# Minibinder mutations against a Roseovarius phage tail assembly protein

The target was the phage tail assembly protein of Roseovarius sp. HI0049, possibly a single domain of it.

Target sequence: MTKLKLEVPISHGGRTIRAVRIRRIPNRYIPKLCRAAEGDAFGFAEVAVALMTRLPEEVVGEFDAADFKRLALMLDRAIPKKLTTR

Starting binder: MSKEEILKKFDKLVKKVRKILAKSSEGEAQFIYINLRLNELVIPILFEDENHGDIIEEAIEILEDNVDNVEDKKKLKKVLKKFKKLEKKVRAS

The predicted pose of the binder on its target:
Amino acid sequence: MTKLKLEVPISHGGRTIRAVRIRRIPNRYIPKLCRAAEGDAFGFAEVAVALMTRLPEEVVGEFDAADFKRLALMLDRAIPKKLTTR
Amino acid sequence: MSKEEILKKFDKLVKKVRKILAKSSEGEAQFIYINLRLNELVIPILFEDENHGDIIEEAIEILEDNVDNVEDKKKLKKVLKKFKKLEKKVRAS
Repeated sequence: MTKLKLEVPISHGGRTIRAVRIRRIPNRYIPKLCRAAEGDAFGFAEVAVALMTRLPEEVVGEFDAADFKRLALMLDRAIPKKLTTR
Repeated sequence: MSKEEILKKFDKLVKKVRKILAKSSEGEAQFIYINLRLNELVIPILFEDENHGDIIEEAIEILEDNVDNVEDKKKLKKVLKKFKKLEKKVRAS
């Protein structure tokens, strides 16, 4: 399980978030990812990062731009892939 | 071409593919992963300043690998040609 330390800690709900856990997105969220894919790229990335980190989207919206970029570029490993041979 | 222009054109083409696949009378489930893979490629274009030609080439490969399995091959081949034109322009600039 991978942790990423934020360059810029953020505050949410009276707590300071200094690091986030990076997790694979479960298959049950495929419909949510597909709906987000209908919108713009930044919105899709926000939804996907929120799912990958298990954080609310409004928390993800508070990340420093450099931290969000690093997280978004990890999404290729977290988003569900088709596992069939076809 | 500017990064912003590349992003706009690439995302538009990805959305055209989504519309073509969504109109299939069968196989919506089999095409979900194609749409997700293509939309993932929009993300590195959004955040990276270089290698956009390589990202477009990957989209072309995904579509070429699947075009024969798509109900409306003719429409998909037209969009594929547009991806190839975009790649050529991006690599030339």

All structures and binding outcomes here came from computation, and none was measured.

## Design 1: E40→D and I43→M

In the binder's second helix, E40 formed a salt bridge with target K81 and touched I79, while I43 rested against target F44, A45 and A72. With E40→D and I43→M, affinity was predicted to fall sharply below that of the starting binder, which remained the parent. No reliable bound structure emerged. A shorter acid may have missed the lysine, or methionine may have fitted poorly, but the effects could not be separated.

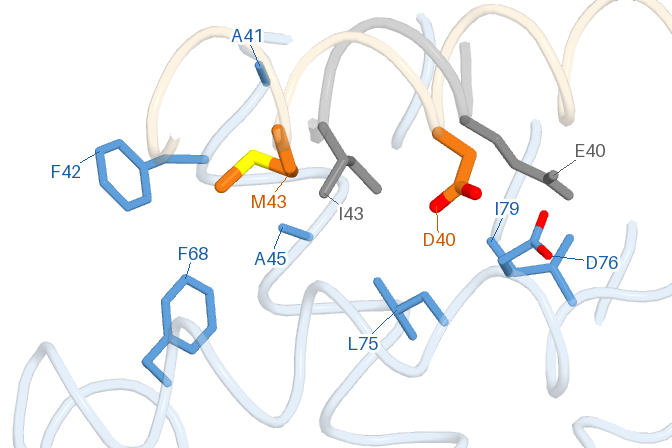
E40→D and I43→M near target A45, D76 and I79, with old side chains gray, new ones orange and target residues blue. These views use one predicted model apiece and draw its polar contacts as dashes; the discussion ignores those that don't recur across predictions.

## Design 2: I43→M and F47→W

This design paired I43→M with F47→W, one helical turn along. Binder F47 lay against target F42, F68, K69 and A72, with a backbone hydrogen bond to K69. The prediction was greatly reduced binding, and the parent was kept. The variant could not be placed confidently, perhaps because the longer methionine or bulkier tryptophan crowded this largely nonpolar surface.

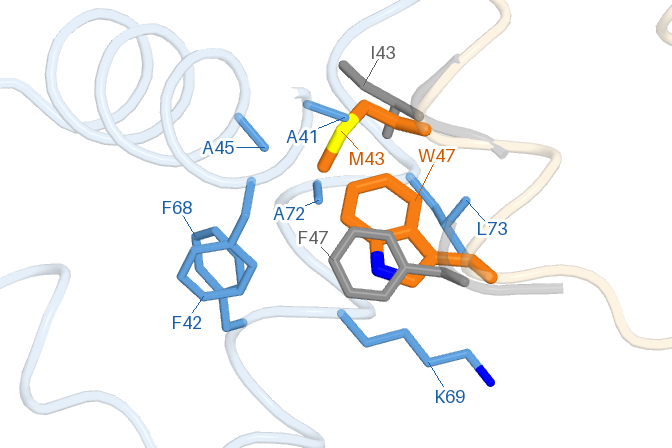
I43→M and F47→W overlaid on the parent's pose, near target F42, A45 and F68.

## Design 3: R18→Q

Binder R18, in the first helix, touched target E38 and hydrogen-bonded to the backbone of A37. For the R18→Q variant, predicted binding improved, making it the new parent. Q18 only grazed target A37, but binder K15 gained a hydrogen bond to that backbone. The shorter, neutral side chain may have left more room for the lysine.

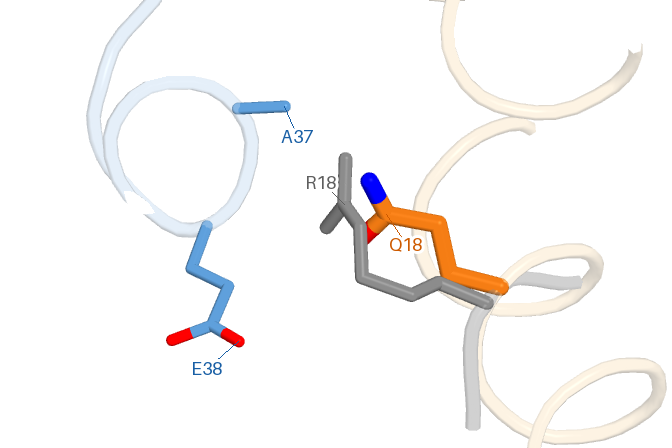
R18→Q beside target A37 and E38.

## Design 4: L36→M

Binder L36, in the second helix, nestled among target L33, F44 and I79. Carrying L36→M, the binder formed a weaker modelled interaction than the parent, and the mutation was dropped. Methionine kept target L33 and I79 but traded F44 for C34, while binder Y33 lost target I30. Leucine's branched shape probably suited this hydrophobic patch better.

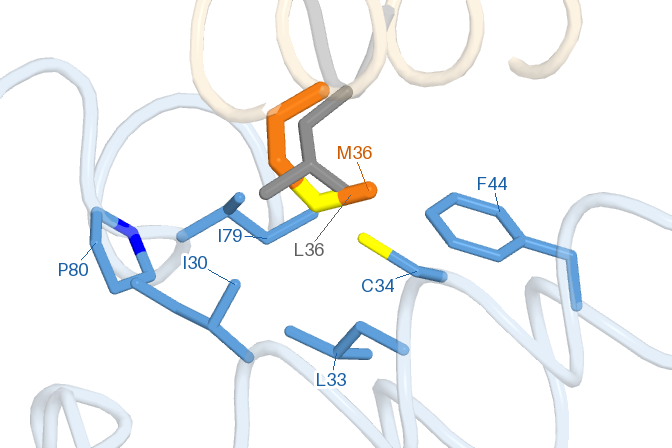
L36→M among target L33, C34, F44 and I79.

## Design 5: V42→Y and F47→M

Binder V42 touched target A41, and F47 covered the patch around target F42 and F68. As a result of V42→Y and F47→M, much of the predicted affinity was lost, so neither was retained. There was no dependable pose to inspect. Tyrosine may have been too large for its site, or methionine a poor substitute for a flat ring.

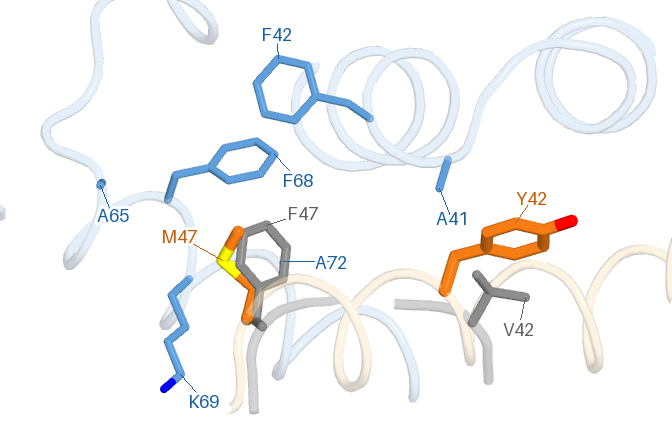
V42→Y and F47→M near target A41, F42 and F68.

## Design 6: I43→P

Binder I43 sat within the second helix, facing target F44, A45 and A72. With I43→P, affinity was expected to drop steeply, and the parent stood. The complex had no trustworthy pose. Proline lacks the amide hydrogen needed for helical hydrogen bonding, so it probably distorted the helix carrying most of the interface.

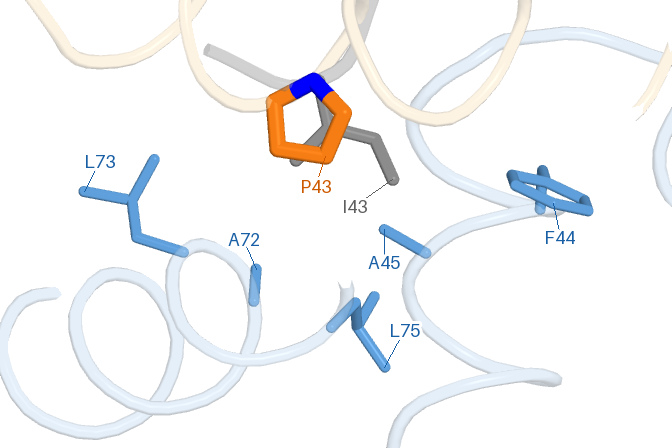
I43→P overlaid on the parent's pose, near target F44, A45 and A72.

## Design 7: Q30→L and N39→M

Both mutations lay in the binder's second helix, where Q30 had no consistent target contact and N39 touched target A37 and F44. The computed verdict was reduced binding, and the pair was set aside. Without a reliable bound structure, contacts offered no explanation, and neither mutation could be singled out.

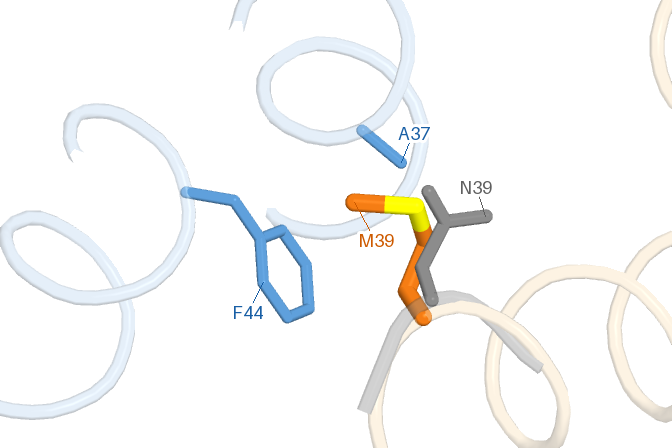
N39→M beside target A37 and F44.

## Design 8: Y33→L and N39→F

Binder Y33, in the second helix, spanned target I30 and the P80–K82 loop, while N39 met target A37 and F44. For the Y33→L, N39→F variant, predicted binding deteriorated, leaving the parent in place. The leucine exchanged target I30 for L83, and the phenylalanine added target A41. However, binder K15 lost its bond to target A37, and binder L36 and E40 both lost target I79. The new side chains may have unsettled these neighbouring contacts.

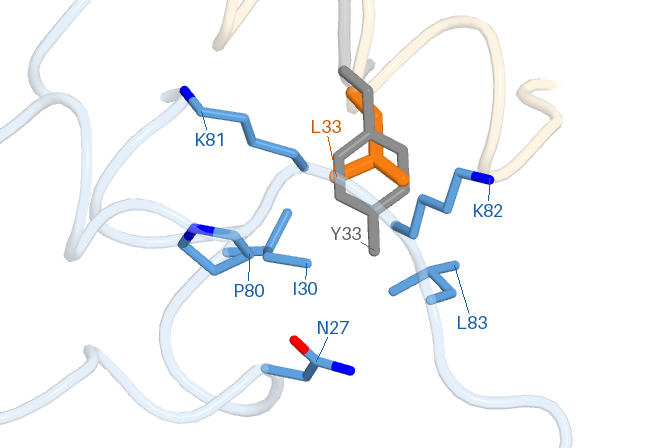
Y33→L near target I30, P80, K81 and K82.

## Design 9: V42→A and I43→V

These mutations trimmed adjacent binder residues: V42, against target A41, and I43, against target F44, A45 and A72. Carrying both, the binder formed a far stronger predicted interaction and became the parent. Binder A42 scarcely reached target A41, while V43 kept target A45 and A72. Binder Q18 gained a hydrogen bond to the target A37 backbone, although binder L36 lost target F44 and binder R37 came near the like-charged target K81. Smaller side chains may have let the helix seat better, but neither mutation was tested alone.

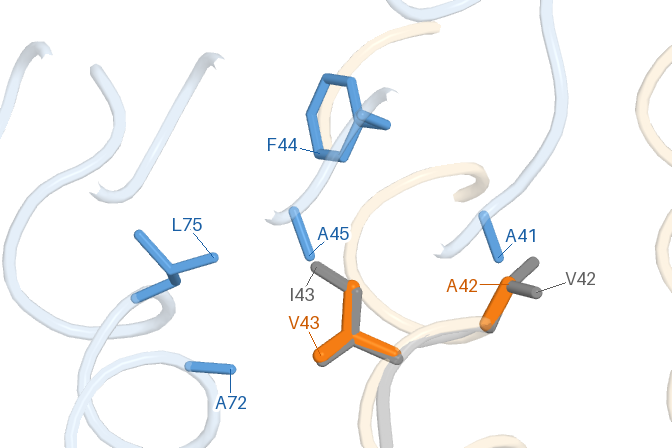
V42→A and I43→V facing target A41, A45 and A72.

## Design 10: G27→D and N35→I

Binder G27 lay in a loop without lasting target contact, and N35, in the second helix, brushed target C34 and A37. With G27→D and N35→I, predicted affinity was essentially neither gained nor lost, so the parent was kept. The aspartate stayed off the target and the isoleucine only skimmed target A37. Both positions seemed peripheral, although binder L36 lost target C34 and binder F47 lost target F42.

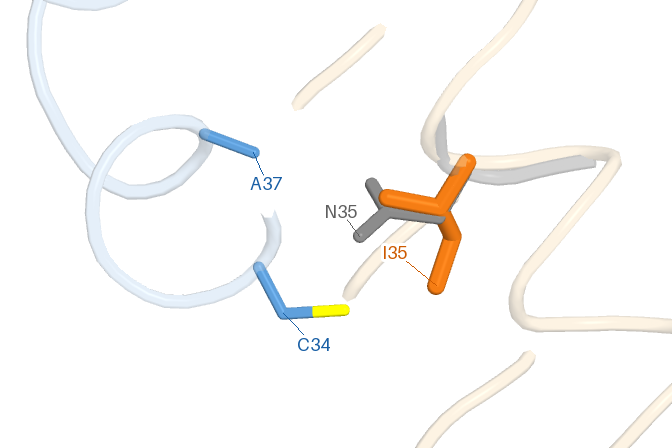
N35→I near target C34 and A37.

## Design 11: K15→G

From the first helix, binder K15 hydrogen-bonded to the backbones of target A37 and G39 and leaned on E38. With K15→G, affinity was predicted to fall heavily, and the mutation was discarded. No convincing pose remained. Glycine removed the amine that donated those bonds and may also have loosened the helix.

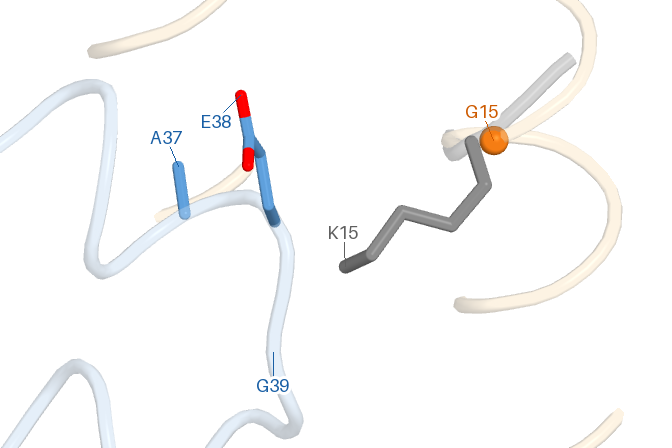
K15→G overlaid on the parent's pose, beside target A37, E38 and G39.

## Design 12: L36→V

In this parent, binder L36 contacted target I30, L33, C34 and I79. The prediction for L36→V was weaker binding, and leucine stayed. Valine lost target I79, and new contacts from binder I32 to target I30 and C34 and from binder Y33 to target N27 did not compensate. Together with the methionine result, this suggested that the site needed both leucine's reach and its shape.

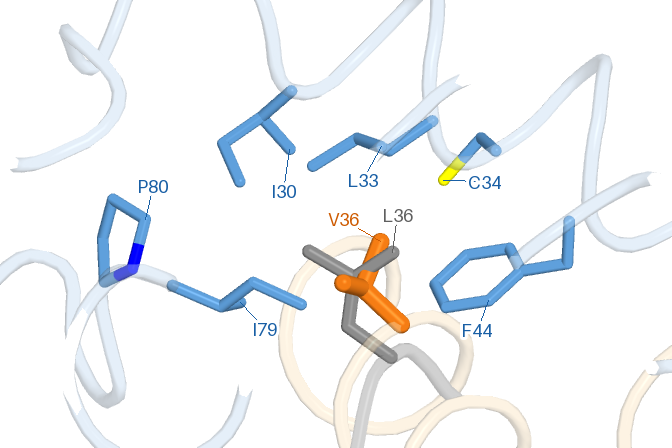
L36→V among target I30, L33, C34 and I79.

## Design 13: Y33→F and E40→M

Binder Y33 lay along target P80–K82. Binder E40 now touched target L75, D76 and I79, hydrogen-bonding to the D76 backbone despite their like charges. For the Y33→F, E40→M variant, modelled binding worsened greatly, and neither was adopted. The phenylalanine gained target I30 and L83 but lost K81. Methionine added target F44 but gave up the hydrogen bond, and binder L36 lost target I79. Extra hydrophobic contact apparently could not replace one or both polar groups.

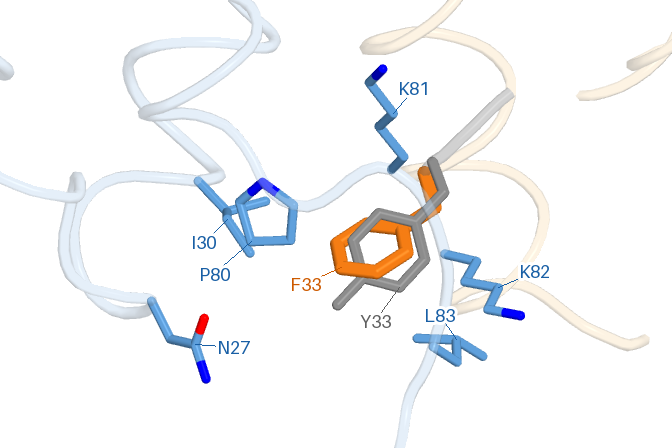
Y33→F near target I30, P80, K82 and L83.

## Design 14: E40→M and E50→K

Here E40→M, at the binder residue facing target L75, D76 and I79, came with E50→K, in a binder loop with no persistent target contact. The pair gave a much weaker predicted interaction than the parent and was dropped. M40 touched only target F44 and I79, while K50 stayed clear of the target. Binder Q18 also lost its bond to target A37. Losing E40 was the likelier cause, being common to this design and the previous one.

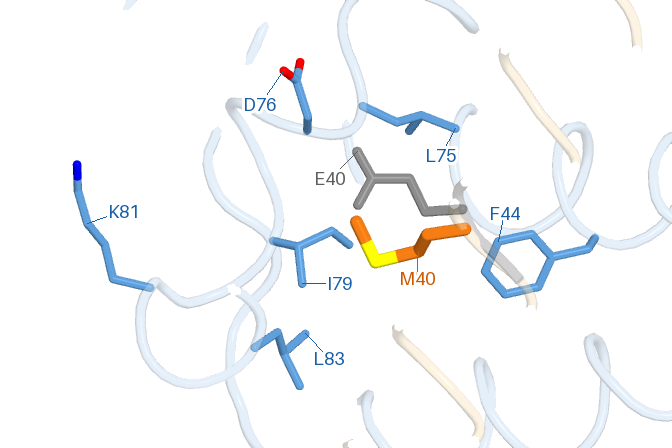
E40→M near target F44, L75, D76 and I79.

## Design 15: F47→R

Binder F47 packed against target F42, F68, K69 and A72. As a result of F47→R, computed affinity suffered a large loss, and the parent was unchanged. No pose was predicted with confidence. Arginine probably fared badly because it brought a positive charge to a hydrophobic patch bordered by target K69.

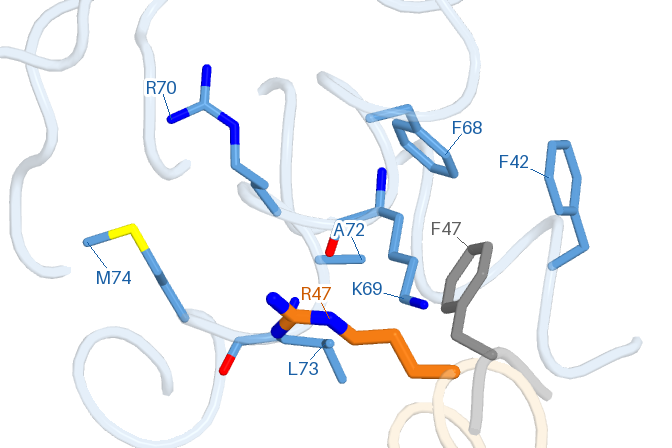
F47→R overlaid on the parent's pose, near target F42, F68 and K69.

## Design 16: K15→R

This mutation kept the charge of binder K15, which bonded to the backbones of target A37 and G39. With K15→R, affinity was expected to decline, so lysine was retained. Arginine made no sustained target contact. Charge alone seemed insufficient, and lysine's compact amine probably fitted the backbone carbonyls better than a broad guanidinium group.

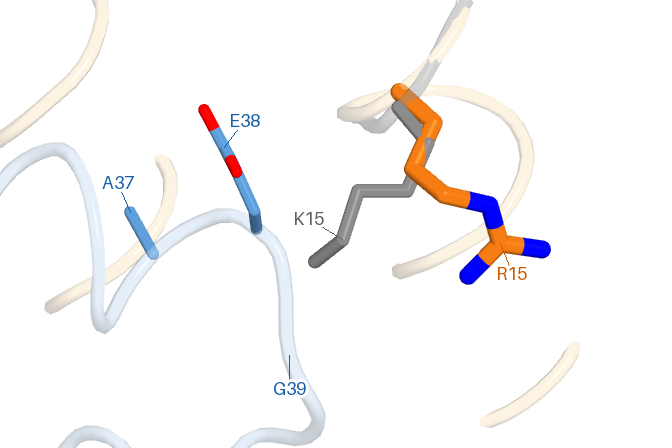
K15→R beside target A37, E38 and G39.

## Design 17: N39→S and E40→K

Binder N39 rested on target A37 and F44, and E40 lay close to the like-charged target D76. The forecast for N39→S with E40→K was much poorer binding, and the parent remained. Lysine formed a salt bridge with target D76 but lost the backbone bond and the contact with target L75. Serine hardly reached its partners, and binder L36 lost target I79. These losses may have outweighed the better charge pairing.

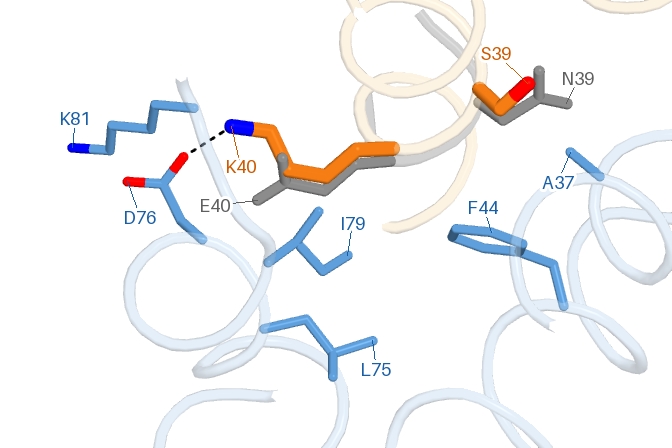
N39→S and E40→K near target A37, F44, D76 and I79.

## Design 18: N39→K and F47→A

Binder N39 adjoined target A37 and F44, while F47 lay on the target F42–F68 patch. For the N39→K, F47→A variant, binding was predicted to weaken, and it was not carried forward. K39 hydrogen-bonded to the backbones of target A37 and G39, while binder K15 lost those same bonds, suggesting that one lysine had displaced the other. Alanine made a backbone bond to target K69 and touched L73, but the ring's packing was gone.

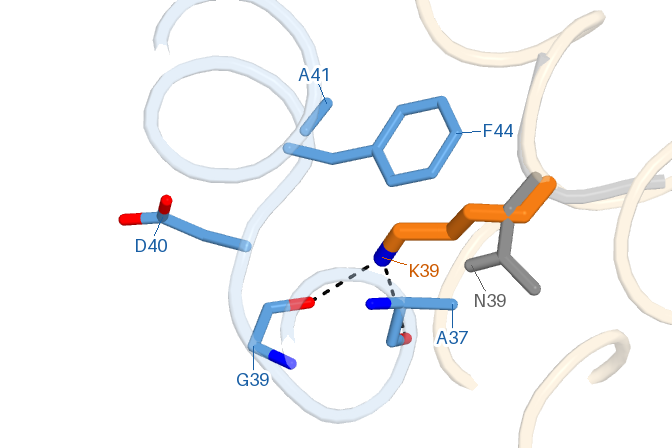
N39→K near target A37, G39 and F44.

## Design 19: N39→M and P44→R

Binder N39 contacted target A37 and F44, and P44, also in the second helix, lightly touched target L73. Carrying N39→M and P44→R, the binder formed a stronger predicted interaction and replaced the parent. Methionine kept asparagine's partners, and arginine still only brushed target L73. Binder I32, L36 and V43 gained target C34, F44 and A41, respectively. Removing proline may have regularized the helix, and methionine may have suited the nonpolar surface. Neither could be credited alone, particularly as N39→M had accompanied a predicted loss in design 7.

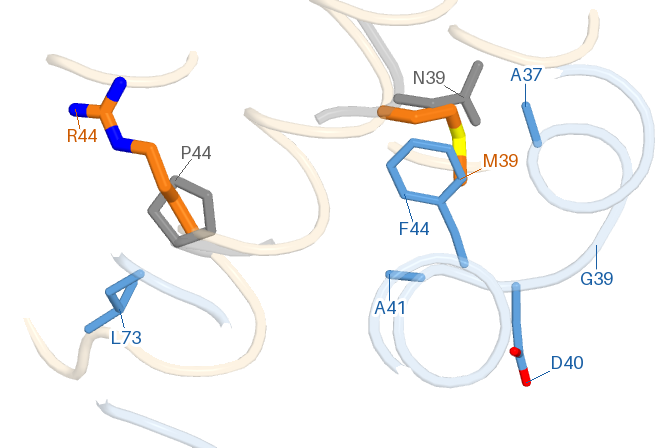
N39→M and P44→R near target A37, F44 and L73.

## The final binder and the target's preferences

Design 19 was the best overall, carrying R18→Q, N39→M, V42→A, I43→V and P44→R. Its interface was modelled with confidence, and its predicted binding was far better than the starting binder's.

Final binder: MSKEEILKKFDKLVKKVQKILAKSSEGEAQFIYINLRLMELAVRILFEDENHGDIIEEAIEILEDNVDNVEDKKKLKKVLKKFKKLEKKVRAS

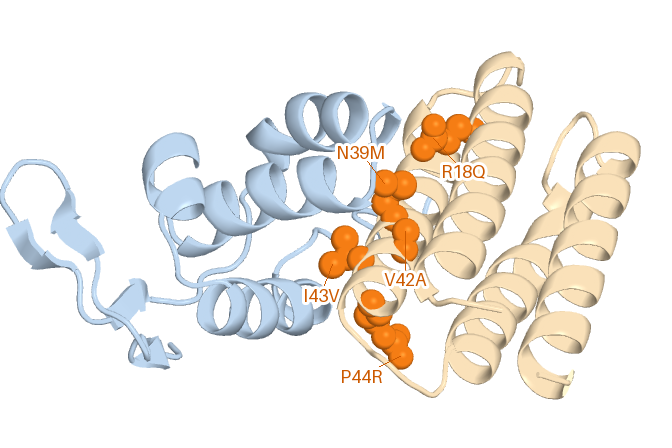
The whole final complex, with the target pale blue, the binder pale orange and side chains that differ from the start as orange spheres.

The predictions favored a largely hydrophobic face on the binder's second helix: leucine at 36 against target L33, C34, F44 and I79, and phenylalanine at 47 against target F42 and F68. Between them, the small pair A42 and V43 suited the target's alanine-rich surface. Methionine at binder position 39 was favored together with arginine replacing proline at 44.

The preferred polar contacts went to the target's backbone, from binder K15 to target A37 and G39 and from binder Q18 to target A37. Binder Y33 and E40 also appeared worth keeping, since every design replacing either had lower predicted affinity, though always alongside another mutation.

The predictions argued against replacing binder K15 or L36 even with similar residues, against proline at 43 or arginine at 47, and, less certainly, against bulkier or longer side chains at 42 and 43.